# Mutational analysis of a nanobody against a bacterial metallo-beta-lactamase domain protein

A histidine on one strand of the target, a bacterial metallo-beta-lactamase domain-containing protein, offers a binder both a ring to pack against and a backbone to pair with. The starting nanobody lays its CDR3 loop alongside it. All structures and outcomes here are computed by a structure prediction model, and none is a laboratory measurement.

Target sequence: MKKEVLYDNGTIQWTVLARDPNKPESIIDTNEYIIQVGDESMLLDPGGMEIFPSVLSMVSEVIELSSIKAYLCSHQDPDIMSSLPMWMELTPNAKVYVSWLWNGFIAHFGYKFAPNLYPVPDEGMHVKLGDQHLQLIPAHYLHSSGNFHLFDPESKILFSGDVGAALLPNDADLYVSDFSSHIHYMQMFHQRWMPSNSAKDMWLARVRKLGVEMMCPQHGAIFRGDDVERFFDWFDALQVGKAQRLT

Starting nanobody: QVQLVETGGGLVQTGGSLRLSCKASGRGFRIYYMGWFRQAPGKERDFVAKIFWEIGMTTYADSVKGRFTISRDNASNMVYLLMNNLKPEDTAVYYCAAEVFEVDDDLLGPLTDYWGQGTQVTVSS

Structure prediction before any mutation:
């Protein structure tokens, strides 16, 4: 795991825990994000059970575990949240924000989670961290039916979950270096996993208004500068929901 | 502004039952959850139960699971706590609590906390 400070203005700090060249080849790499505001912290998509010891070790180098007030789980997939039972043992008072659709499914981790679950309505909501208000942005059907991204108005960073995801070589840069070549690592995923062109269009209409300066997916490289708008233009033109016939 | 008014407290014998009620009143609010907390003499306020308003999901403290039941009536903005098999250690002031959304942009929030004045529950041996 490598850690990188993405943003720090002295009030709010973003840190990514990205790409582990030593991970088992059988698992997909994920990016975990830490947001710090004063002495309060939030983790975005804390990761799968297999990587939990590594993620915990890295998080402990950045923050005190007692500072963790909340988690966002963008959706229900195992690589997003299967470590959640372990995190809840370590941070028993932290809130877990996740779409209301998944409450009954998450209960299969054990009912002791229930006091920590904060079901997010389909419209999205504001979440307070320290003196800052973060925005849980609806991203339903991109790809999960109950799916949220996070926007920080202070840094103009959008945590975009699986939107913008790419499966990259272990030695790839943290940031997108050439958008045109980067398309090869993300196009099939977006065409096959994102089921709805209308959901894509609704999301684009919302996020283009936010003034996003950095887009942080849970897989692959981070988009910044002109590459954010290049992604939006590319995704806008892309036809999604292509389930190919299996022959 | 939201006002929370509790009713139904009182004196009951060990093994008995009570039903607490709380009404949320006011203008232009959307309830995220309502719930109950309690404070015994010389102790901090402890969580008892909550219900997320629109989806009906309930959460209980371990000490009350299987004995207490939270429910709601969306039409009347009422939350209820049915307390069965009461024990002396359930003696406390019971507070109704709510988190409500303020409207902001196209999103819900931020949340604002409201508390009732409390109702005394006393369980005698």
């Amino acid at each position: 795991m490598k850690k990188e400070v993405l943003y720090d203005n002295g009030t709010i700090q973003w840190t990514v825990l990205a790409r582990d060249p030593n991970k088992p080849e059988s698992i997909i790499d994920t990016n975990e994000y830490i947001i710090q505001v004063g002495d309060e912290s939030m983790l975005l998509d804390p990761g799968g059970m297999e990587i939990f010891p590594s993620v915990l070790s890295m998080v402990s180098e950045v923050i005190e575990l007692s500072s963790i007030k909340a988690y966002l789980c963008s959706h229900q997939d195992p690589d997003i949240m299967s470590s959640l039972p372990m995190w809840m043992e370590l941070t028993p008072n932290a809130k877990v924000y996740v779409s209301w659709l998944w409450n009954g499914f998450i209960a299969h981790f054990g009912y002791k989670f229930a006091p920590n679950l904060y079901p997010v309505p389909d419209e999205g909501m504001h979440v307070k961290l320290g003196d800052q208000h973060l925005q849980l942005i609806p991203a339903h059907y991109l790809h999960s039916s109950g799916n949220f991204h996070l926007f920080d108005p202070e840094s103009k960073i959008l945590f975009s979950g699986d939107v913008g995801a790419a499966l990259l070589p272990n030695d790839a840069d943290l940031y997108v270096s050439d958008f045109s070549s980067h398309i090869h690592y993300m196009q099939m995923f977006h065409q096959r996993w994102m089921p709805s062109n209308s959901a894509k269009d609704m999301w684009l209409a919302r996020v283009r208004k936010l003034g996003v300066e950095m887009m942080c997916p849970q897989h692959g490289a981070i988009f910044r500068g002109d590459d954010v708008e290049r992604f939006f233009d590319w995704f806008d033109a892309l036809q999604v929901g292509k389930a190919q016939r299996l022959t | 502004q939201v006002q929370l008014v509790e009713t139904g407290g009182g004196l009951v014998q060990t093994g008995g039952s009570l039903r607490l009620s709380c009404k949320a009143s006011g203008r232009g609010f959307r309830i995220y959850y309502m719930g109950w907390f309690r404070q015994a003499p010389g102790k901090e306020r402890d969580f008892v139960a909550k219900i997320f308003w629109e989806i009906g999901m309930t959460t209980y403290a371990d000490s009350v699971k299987g004995r207490f039941t939270i429910s709601r009536d969306n039409a009347s903005n009422m939350v209820y706590l049915l307390m069965n098999n009461l024990k002396p250690e359930d003696t406390a002031v019971y507070y109704c609590a709510a988190e409500v959304f303020e409207v902001d942009d196209d999103l819900l929030g931020p949340l604002t906390d409201y508390w009732g004045q409390g109702t005394q529950v006393t369980v005698s041996s």

Numbering is sequential along each chain and follows no antibody scheme. The histidine is target H126. Nearby, the binder's CDR1 and CDR2 meet a patch around target Y118 and P119. Each variant is made from the best design so far and compared with it, and all mutations are in the binder.

## 1. D104E+L108W

For D104E+L108W, we expect much weaker binding than for the starting design, which is kept. Binder L108 originally packs against target P121, E123 and M125, while its backbone hydrogen-bonds to that of target G124 and H126. D104 only grazes the target. The variant cannot be placed reliably, perhaps because tryptophan is too bulky for the leucine's site.

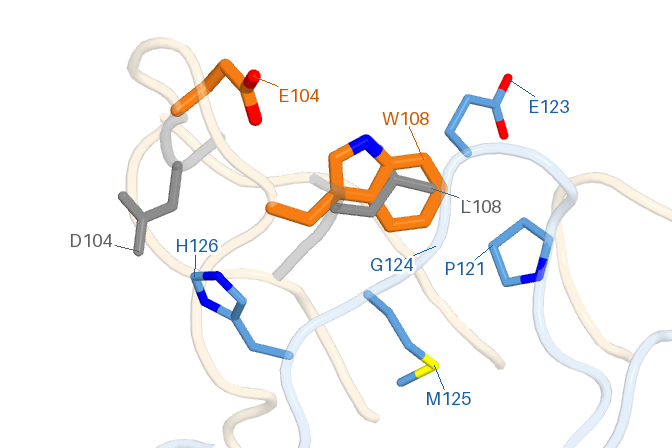
L108W and D104E near target P121, M125 and H126, with old side chains in gray, new ones in orange and target residues in blue. These views use one predicted model apiece and draw its polar contacts as dashes; the text counts only contacts that most of the models share.

## 2. Y32W+D105E+L107R

Y32W+D105E+L107R appears highly detrimental to predicted binding and is dropped. Binder Y32 normally rests on target Y118 and hydrogen-bonds to the P119 backbone, L107 lies against target G124, H126 and Q135, and D105 is peripheral. The model finds no dependable arrangement for the variant. Either the larger ring or a charge in place of leucine could be responsible.

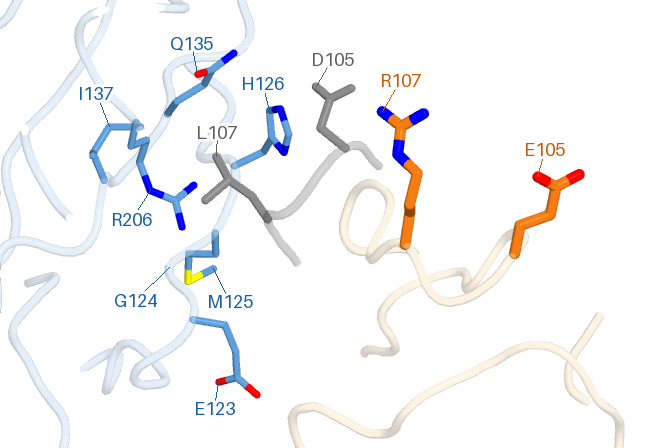
L107R and D105E, overlaid on the earlier design's pose, near target G124, H126 and Q135.

## 3. T58I+D104R+G109Y

T58I+D104R+G109Y is predicted to bind more tightly and becomes the best design so far. Binder positions 104 and 109 previously only brushed target H126. R104 now makes a backbone hydrogen bond with it, and Y109 packs against target H126 and H133 and hydrogen-bonds to H133. Position 58 stays off the interface. Tyrosine plausibly suits these histidines because it supplies both a flat ring and a polar group, although no mutation is tested alone.

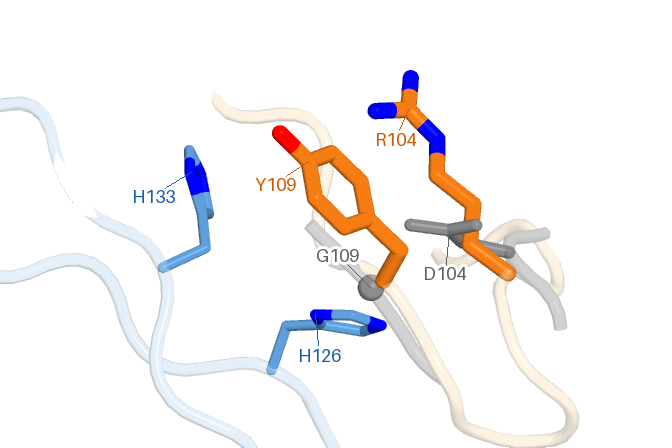
G109Y and D104R beside target H126 and H133.

## 4. Y32W+D106S+L108I

The predicted binding of Y32W+D106S+L108I is greatly weakened, so variant 3 stands. Binder Y32, which by now also touches target M125, and L108 are both well engaged before mutation, whereas D106 skims target E123 and R206. The resulting complex is too uncertain to interpret. Both variants containing Y32W fare poorly, but each carries other mutations.

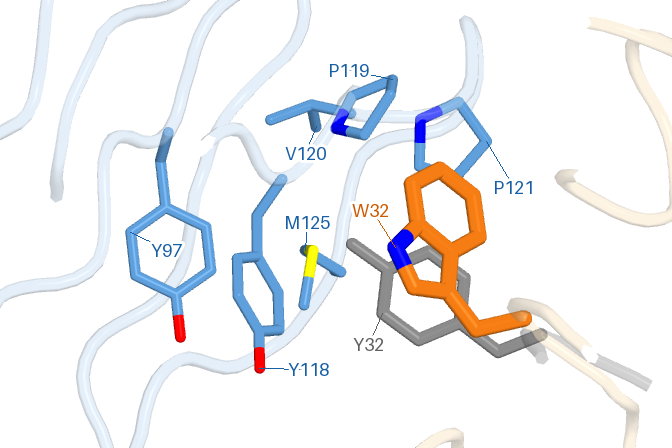
Y32W near target Y118, P119 and M125.

## 5. I55P+E102D+Y109S

In the model, I55P+E102D+Y109S hinders binding and is not retained. Proline at binder position 55 loses the isoleucine's packing on target W100 and P119. Serine at 109 gives up target H133 and scarcely reaches H126, while position 102 remains out of contact. Neighboring CDR3 contacts rearrange, and R104 loses its hydrogen bond. The smaller side chains probably cover too little of either patch.

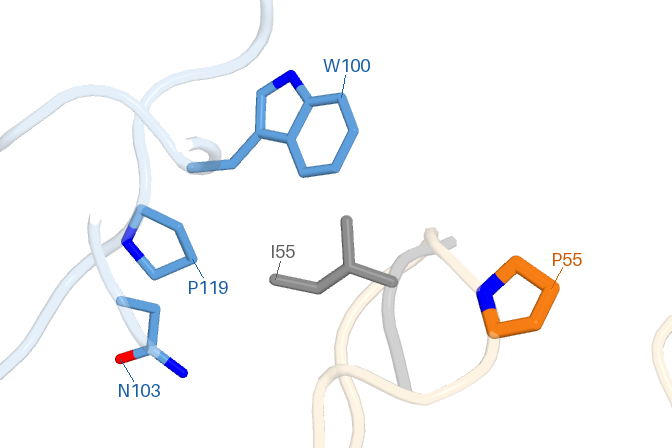
I55P near target W100, N103 and P119.

## 6. I55L+L108H+Y109L

In this model, I55L+L108H+Y109L leaves the binder far worse at binding, and variant 3 is kept. All three original residues pack on the target, and no trustworthy pose emerges without them. Histidine brings polarity to the largely nonpolar surface of target P121 and M125, and leucine cannot reproduce the tyrosine's hydrogen bond to target H133. Either could contribute.

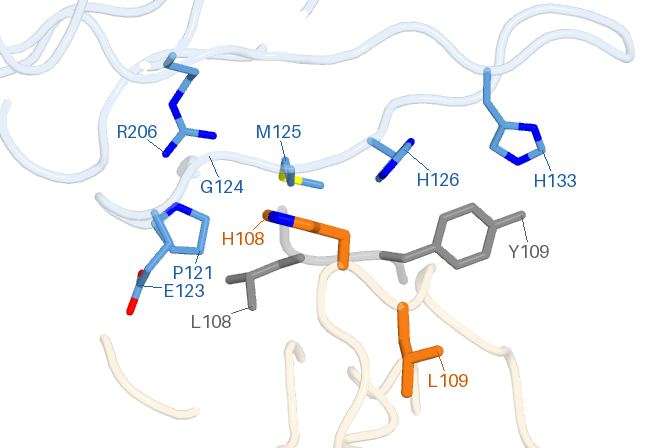
L108H and Y109L, overlaid on the earlier design's pose, near target P121, M125, H126 and H133.

## 7. Y32H+F52L+I55L

For Y32H+F52L+I55L, we expect binding far below that of variant 3, which stays in place. Binder Y32, F52 and I55 converge on target P119, with the aromatic pair also covering target Y118. The variant's position on the target is unresolved. Aromatic rings pack well against proline, so shrinking one ring and removing another may undermine this cluster.

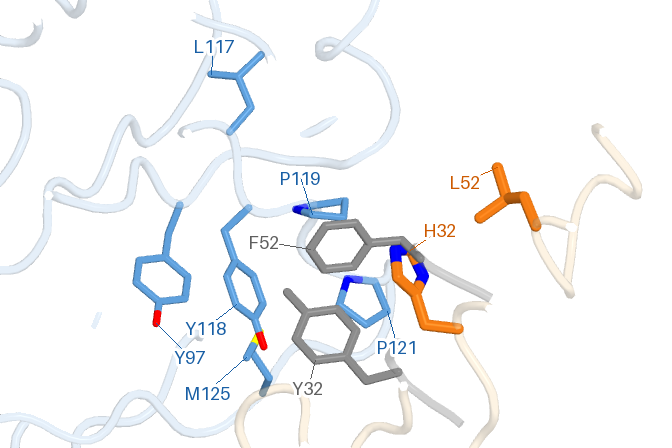
Y32H and F52L near target Y118 and P119.

## 8. Y32R+Y33R

Y32R+Y33R appears very harmful to predicted binding and is discarded. Binder Y33 makes only marginal contact with target Y118, so Y32 has more to lose. The model cannot dock the variant with confidence. Adjacent flexible, charged side chains are probably a poor match for the rings of target Y118 and P119.

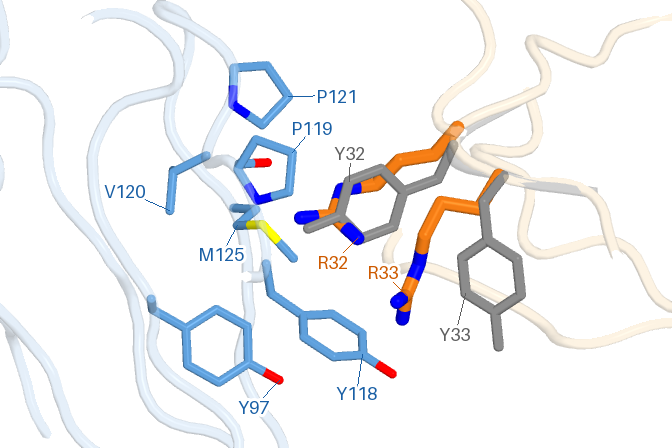
Y32R and Y33R, overlaid on the earlier design's pose, near target Y118, P119 and M125.

## 9. K50L+T59W+Y109E

K50L+T59W+Y109E is predicted to be a looser binder than variant 3 and is not carried forward. Binder L50 lacks the lysine's hydrogen bond to target Y118. E109 still touches target H126 but no longer engages H133. W59 extends the threonine's contact with target P115 to A114, and binder F101 and R104 gain some packing, but these additions apparently do not compensate.

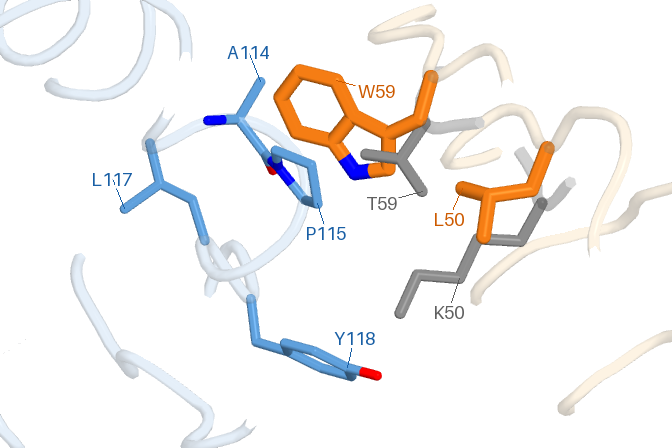
T59W and K50L near target A114, P115 and Y118.

## 10. F52L+F101Y+P110D

Predicted binding falls sharply with F52L+F101Y+P110D, leaving variant 3 ahead. Before mutation, binder F52 covers target Y118 and P119, F101 touches target P121, and P110 rests on target M125 and H126. No reliable complex is obtained afterward. Besides the lost ring at 52, aspartate at 110 adds charge and may loosen a loop that proline restrains.

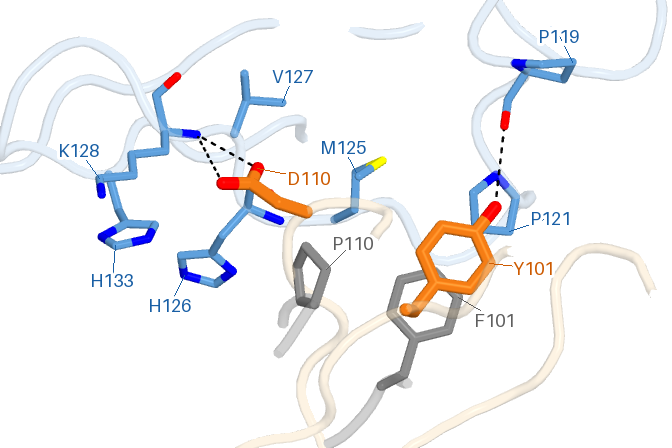
P110D and F101Y near target P121, M125 and H126.

## 11. F101V+E102D+L107M

F101V+E102D+L107M helps binding in the model and becomes the best design so far. Binder V101 gives up target P121, and position 102 again makes no lasting contact. M107 keeps target G124, M125 and H126 but releases Q135 and I137. Elsewhere, binder I55 reaches target P121, F47 meets target P115, and D105 hydrogen-bonds to target H126, while L108 and P110 shed some packing. The mutated residues themselves lose contacts, so the benefit may come from the binder settling differently.

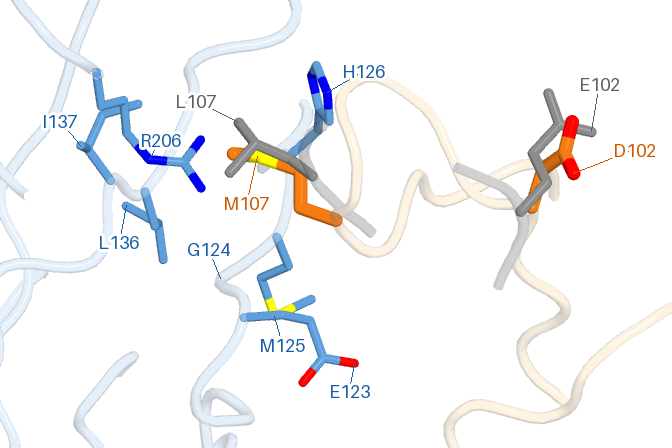
L107M and E102D near target G124, M125 and H126.

## 12. F52L+T59F+L108G

F52L+T59F+L108G appears to leave the binder much worse at binding in the model, so variant 11 is kept. The mutations remove the ring over target P119, enlarge the residue beside target A114, and delete the side chain against target P121 and M125. The variant has no well-defined pose. Glycine can still form backbone hydrogen bonds, but its flexibility may make that pairing harder to hold.

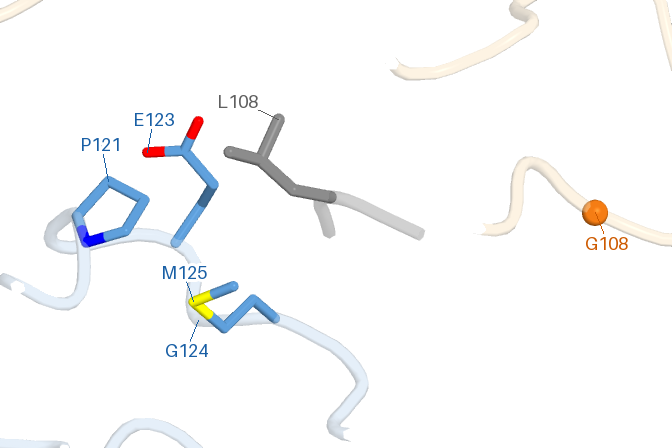
L108G, overlaid on the earlier design's pose, near target P121, G124 and M125.

## 13. D106E+L108Y

For D106E+L108Y, we expect much weaker binding, and variant 11 again stands. Binder Y108 packs on target P121, M125 and now E123, and keeps the backbone pairing with H126 but not G124. E106 loses the aspartate's faint contact with target E123. Binder D105 loses its hydrogen bond to target H126, and I55 leaves target P121. The larger ring may shift the loop enough to disturb its neighbors.

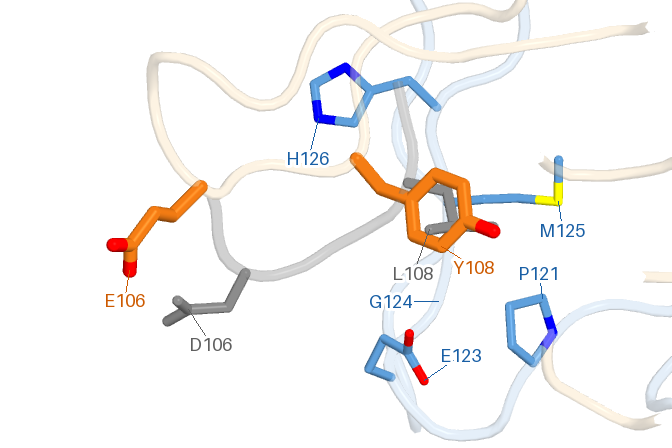
L108Y and D106E near target P121, E123, G124 and H126.

## 14. I31P+V103I

I31P+V103I appears beneficial to predicted binding and becomes the best design so far. Neither position touches the target steadily, before or after. Elsewhere, binder D62 forms a salt bridge with target K112, F47 replaces T59 against target A114, and E99 replaces K50 in hydrogen-bonding to target Y118, which F52 no longer touches. An effect on loop shape is possible, but the contacts do not show how these mutations act.

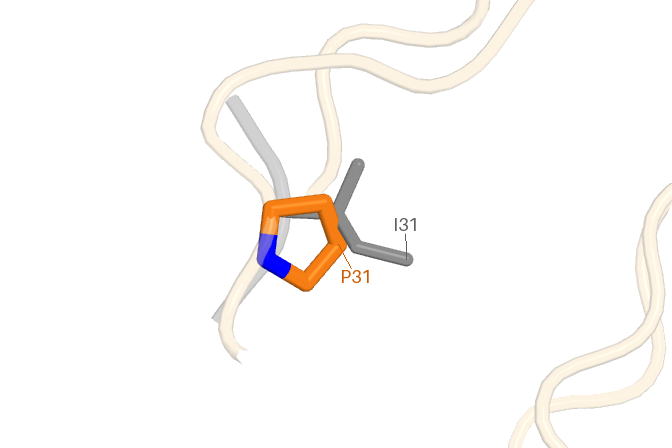
I31P, with no target residue close enough to be drawn.

## 15. F52D+E54D+R104H

F52D+E54D+R104H is predicted to bind far more loosely than variant 14 and is set aside. Binder F52 previously packs on target P119, R104 makes a backbone hydrogen bond with target H126, and E54 has no stable partner. The model cannot settle on a placement for the variant. A carboxylate against the nonpolar proline ring is a likely liability.

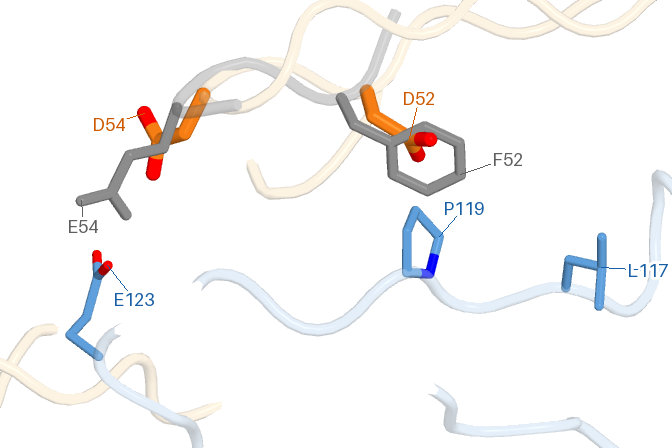
F52D and E54D near target L117, P119 and E123.

## 16. L108I+Y109H

The computed binding of L108I+Y109H is strongly reduced, so variant 14 is retained. Binder I108 preserves the leucine's packing on target P121 and M125 and its backbone pairing with H126. H109 still touches target H126 but loses H133, and binder R104 and D105 both lose their hydrogen bonds to H126. The shorter ring is a plausible cause, although both variants containing L108I fare poorly and isoleucine may share the blame.

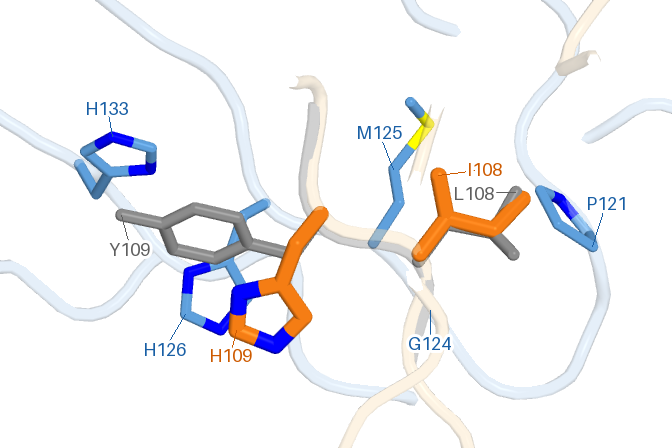
L108I and Y109H near target P121, M125, H126 and H133.

## 17. Y32Q+Y33L+D105E

Y32Q+Y33L+D105E greatly hinders predicted binding and is not adopted. Binder Q32 keeps target Y118 but loses M125 and the hydrogen bond to the P119 backbone. L33 now packs on target Y118, and E105 preserves the hydrogen bond to target H126. Binder K50 and F52 gain contacts, while F47 and I55 lose some and the D62 salt bridge disappears. Glutamine probably cannot match the tyrosine's shape and reach.

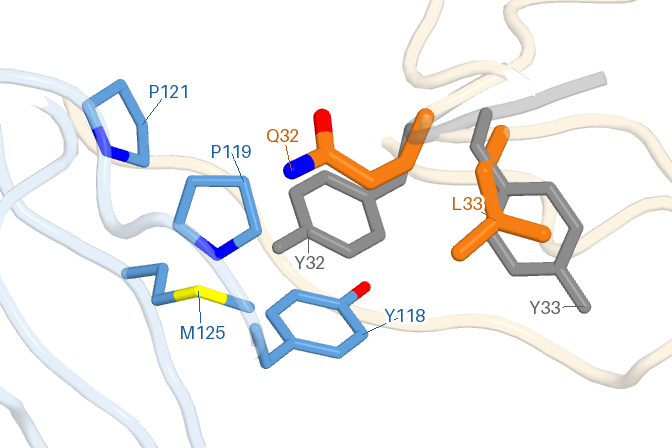
Y32Q and Y33L near target Y118, P119 and M125.

## The resulting design

Variant 14 is the best overall. It carries I31P+T58I+F101V+E102D+V103I+D104R+L107M+G109Y, has a confidently modelled interface, and is predicted to bind far better than the starting nanobody.

Final sequence: QVQLVETGGGLVQTGGSLRLSCKASGRGFRPYYMGWFRQAPGKERDFVAKIFWEIGMITYADSVKGRFTISRDNASNMVYLLMNNLKPEDTAVYYCAAEVVDIRDDMLYPLTDYWGQGTQVTVSS

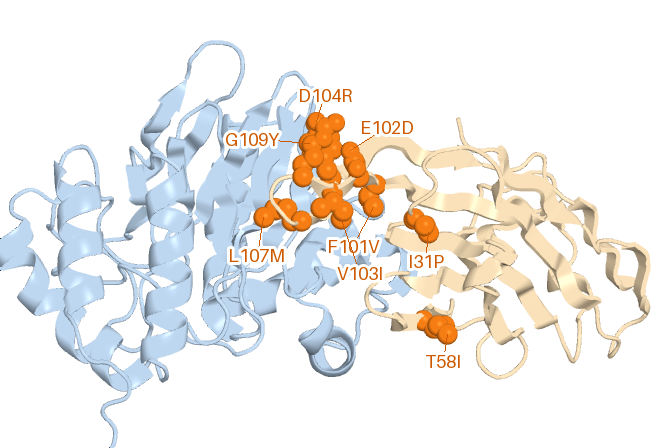
The whole final complex, with the target in pale blue, the binder in pale orange and side chains that differ from the start as orange spheres.

## What the target favors

Because mutations are tested in groups, preferences at single positions are inferences. Around target P119, the predictions favor aromatic and hydrophobic cover. Binder Y32 packs on target Y118 and M125 and hydrogen-bonds to the P119 backbone, F52 rests on the proline, and I55 and M57 extend the patch toward target W100 and N103. At the edge, framework F47 covers target A114 and P115, and acidic D62 pairs with target K112.

Along the H126 strand, the predictions favor backbone pairing from binder position 108, with leucine against target P121 and M125 and a nonpolar neighbor such as M107. Tyrosine at 109 spans target H126 and H133, P110 packs beside it, and R104 and D105 add hydrogen bonds to H126.

The changes to avoid are replacements of binder Y32, F52, I55, L108 or Y109. Every variant that alters one of these is predicted to bind worse, even when the substitution is conservative. The gains come with mutations at peripheral or lightly engaged positions that leave this core in place.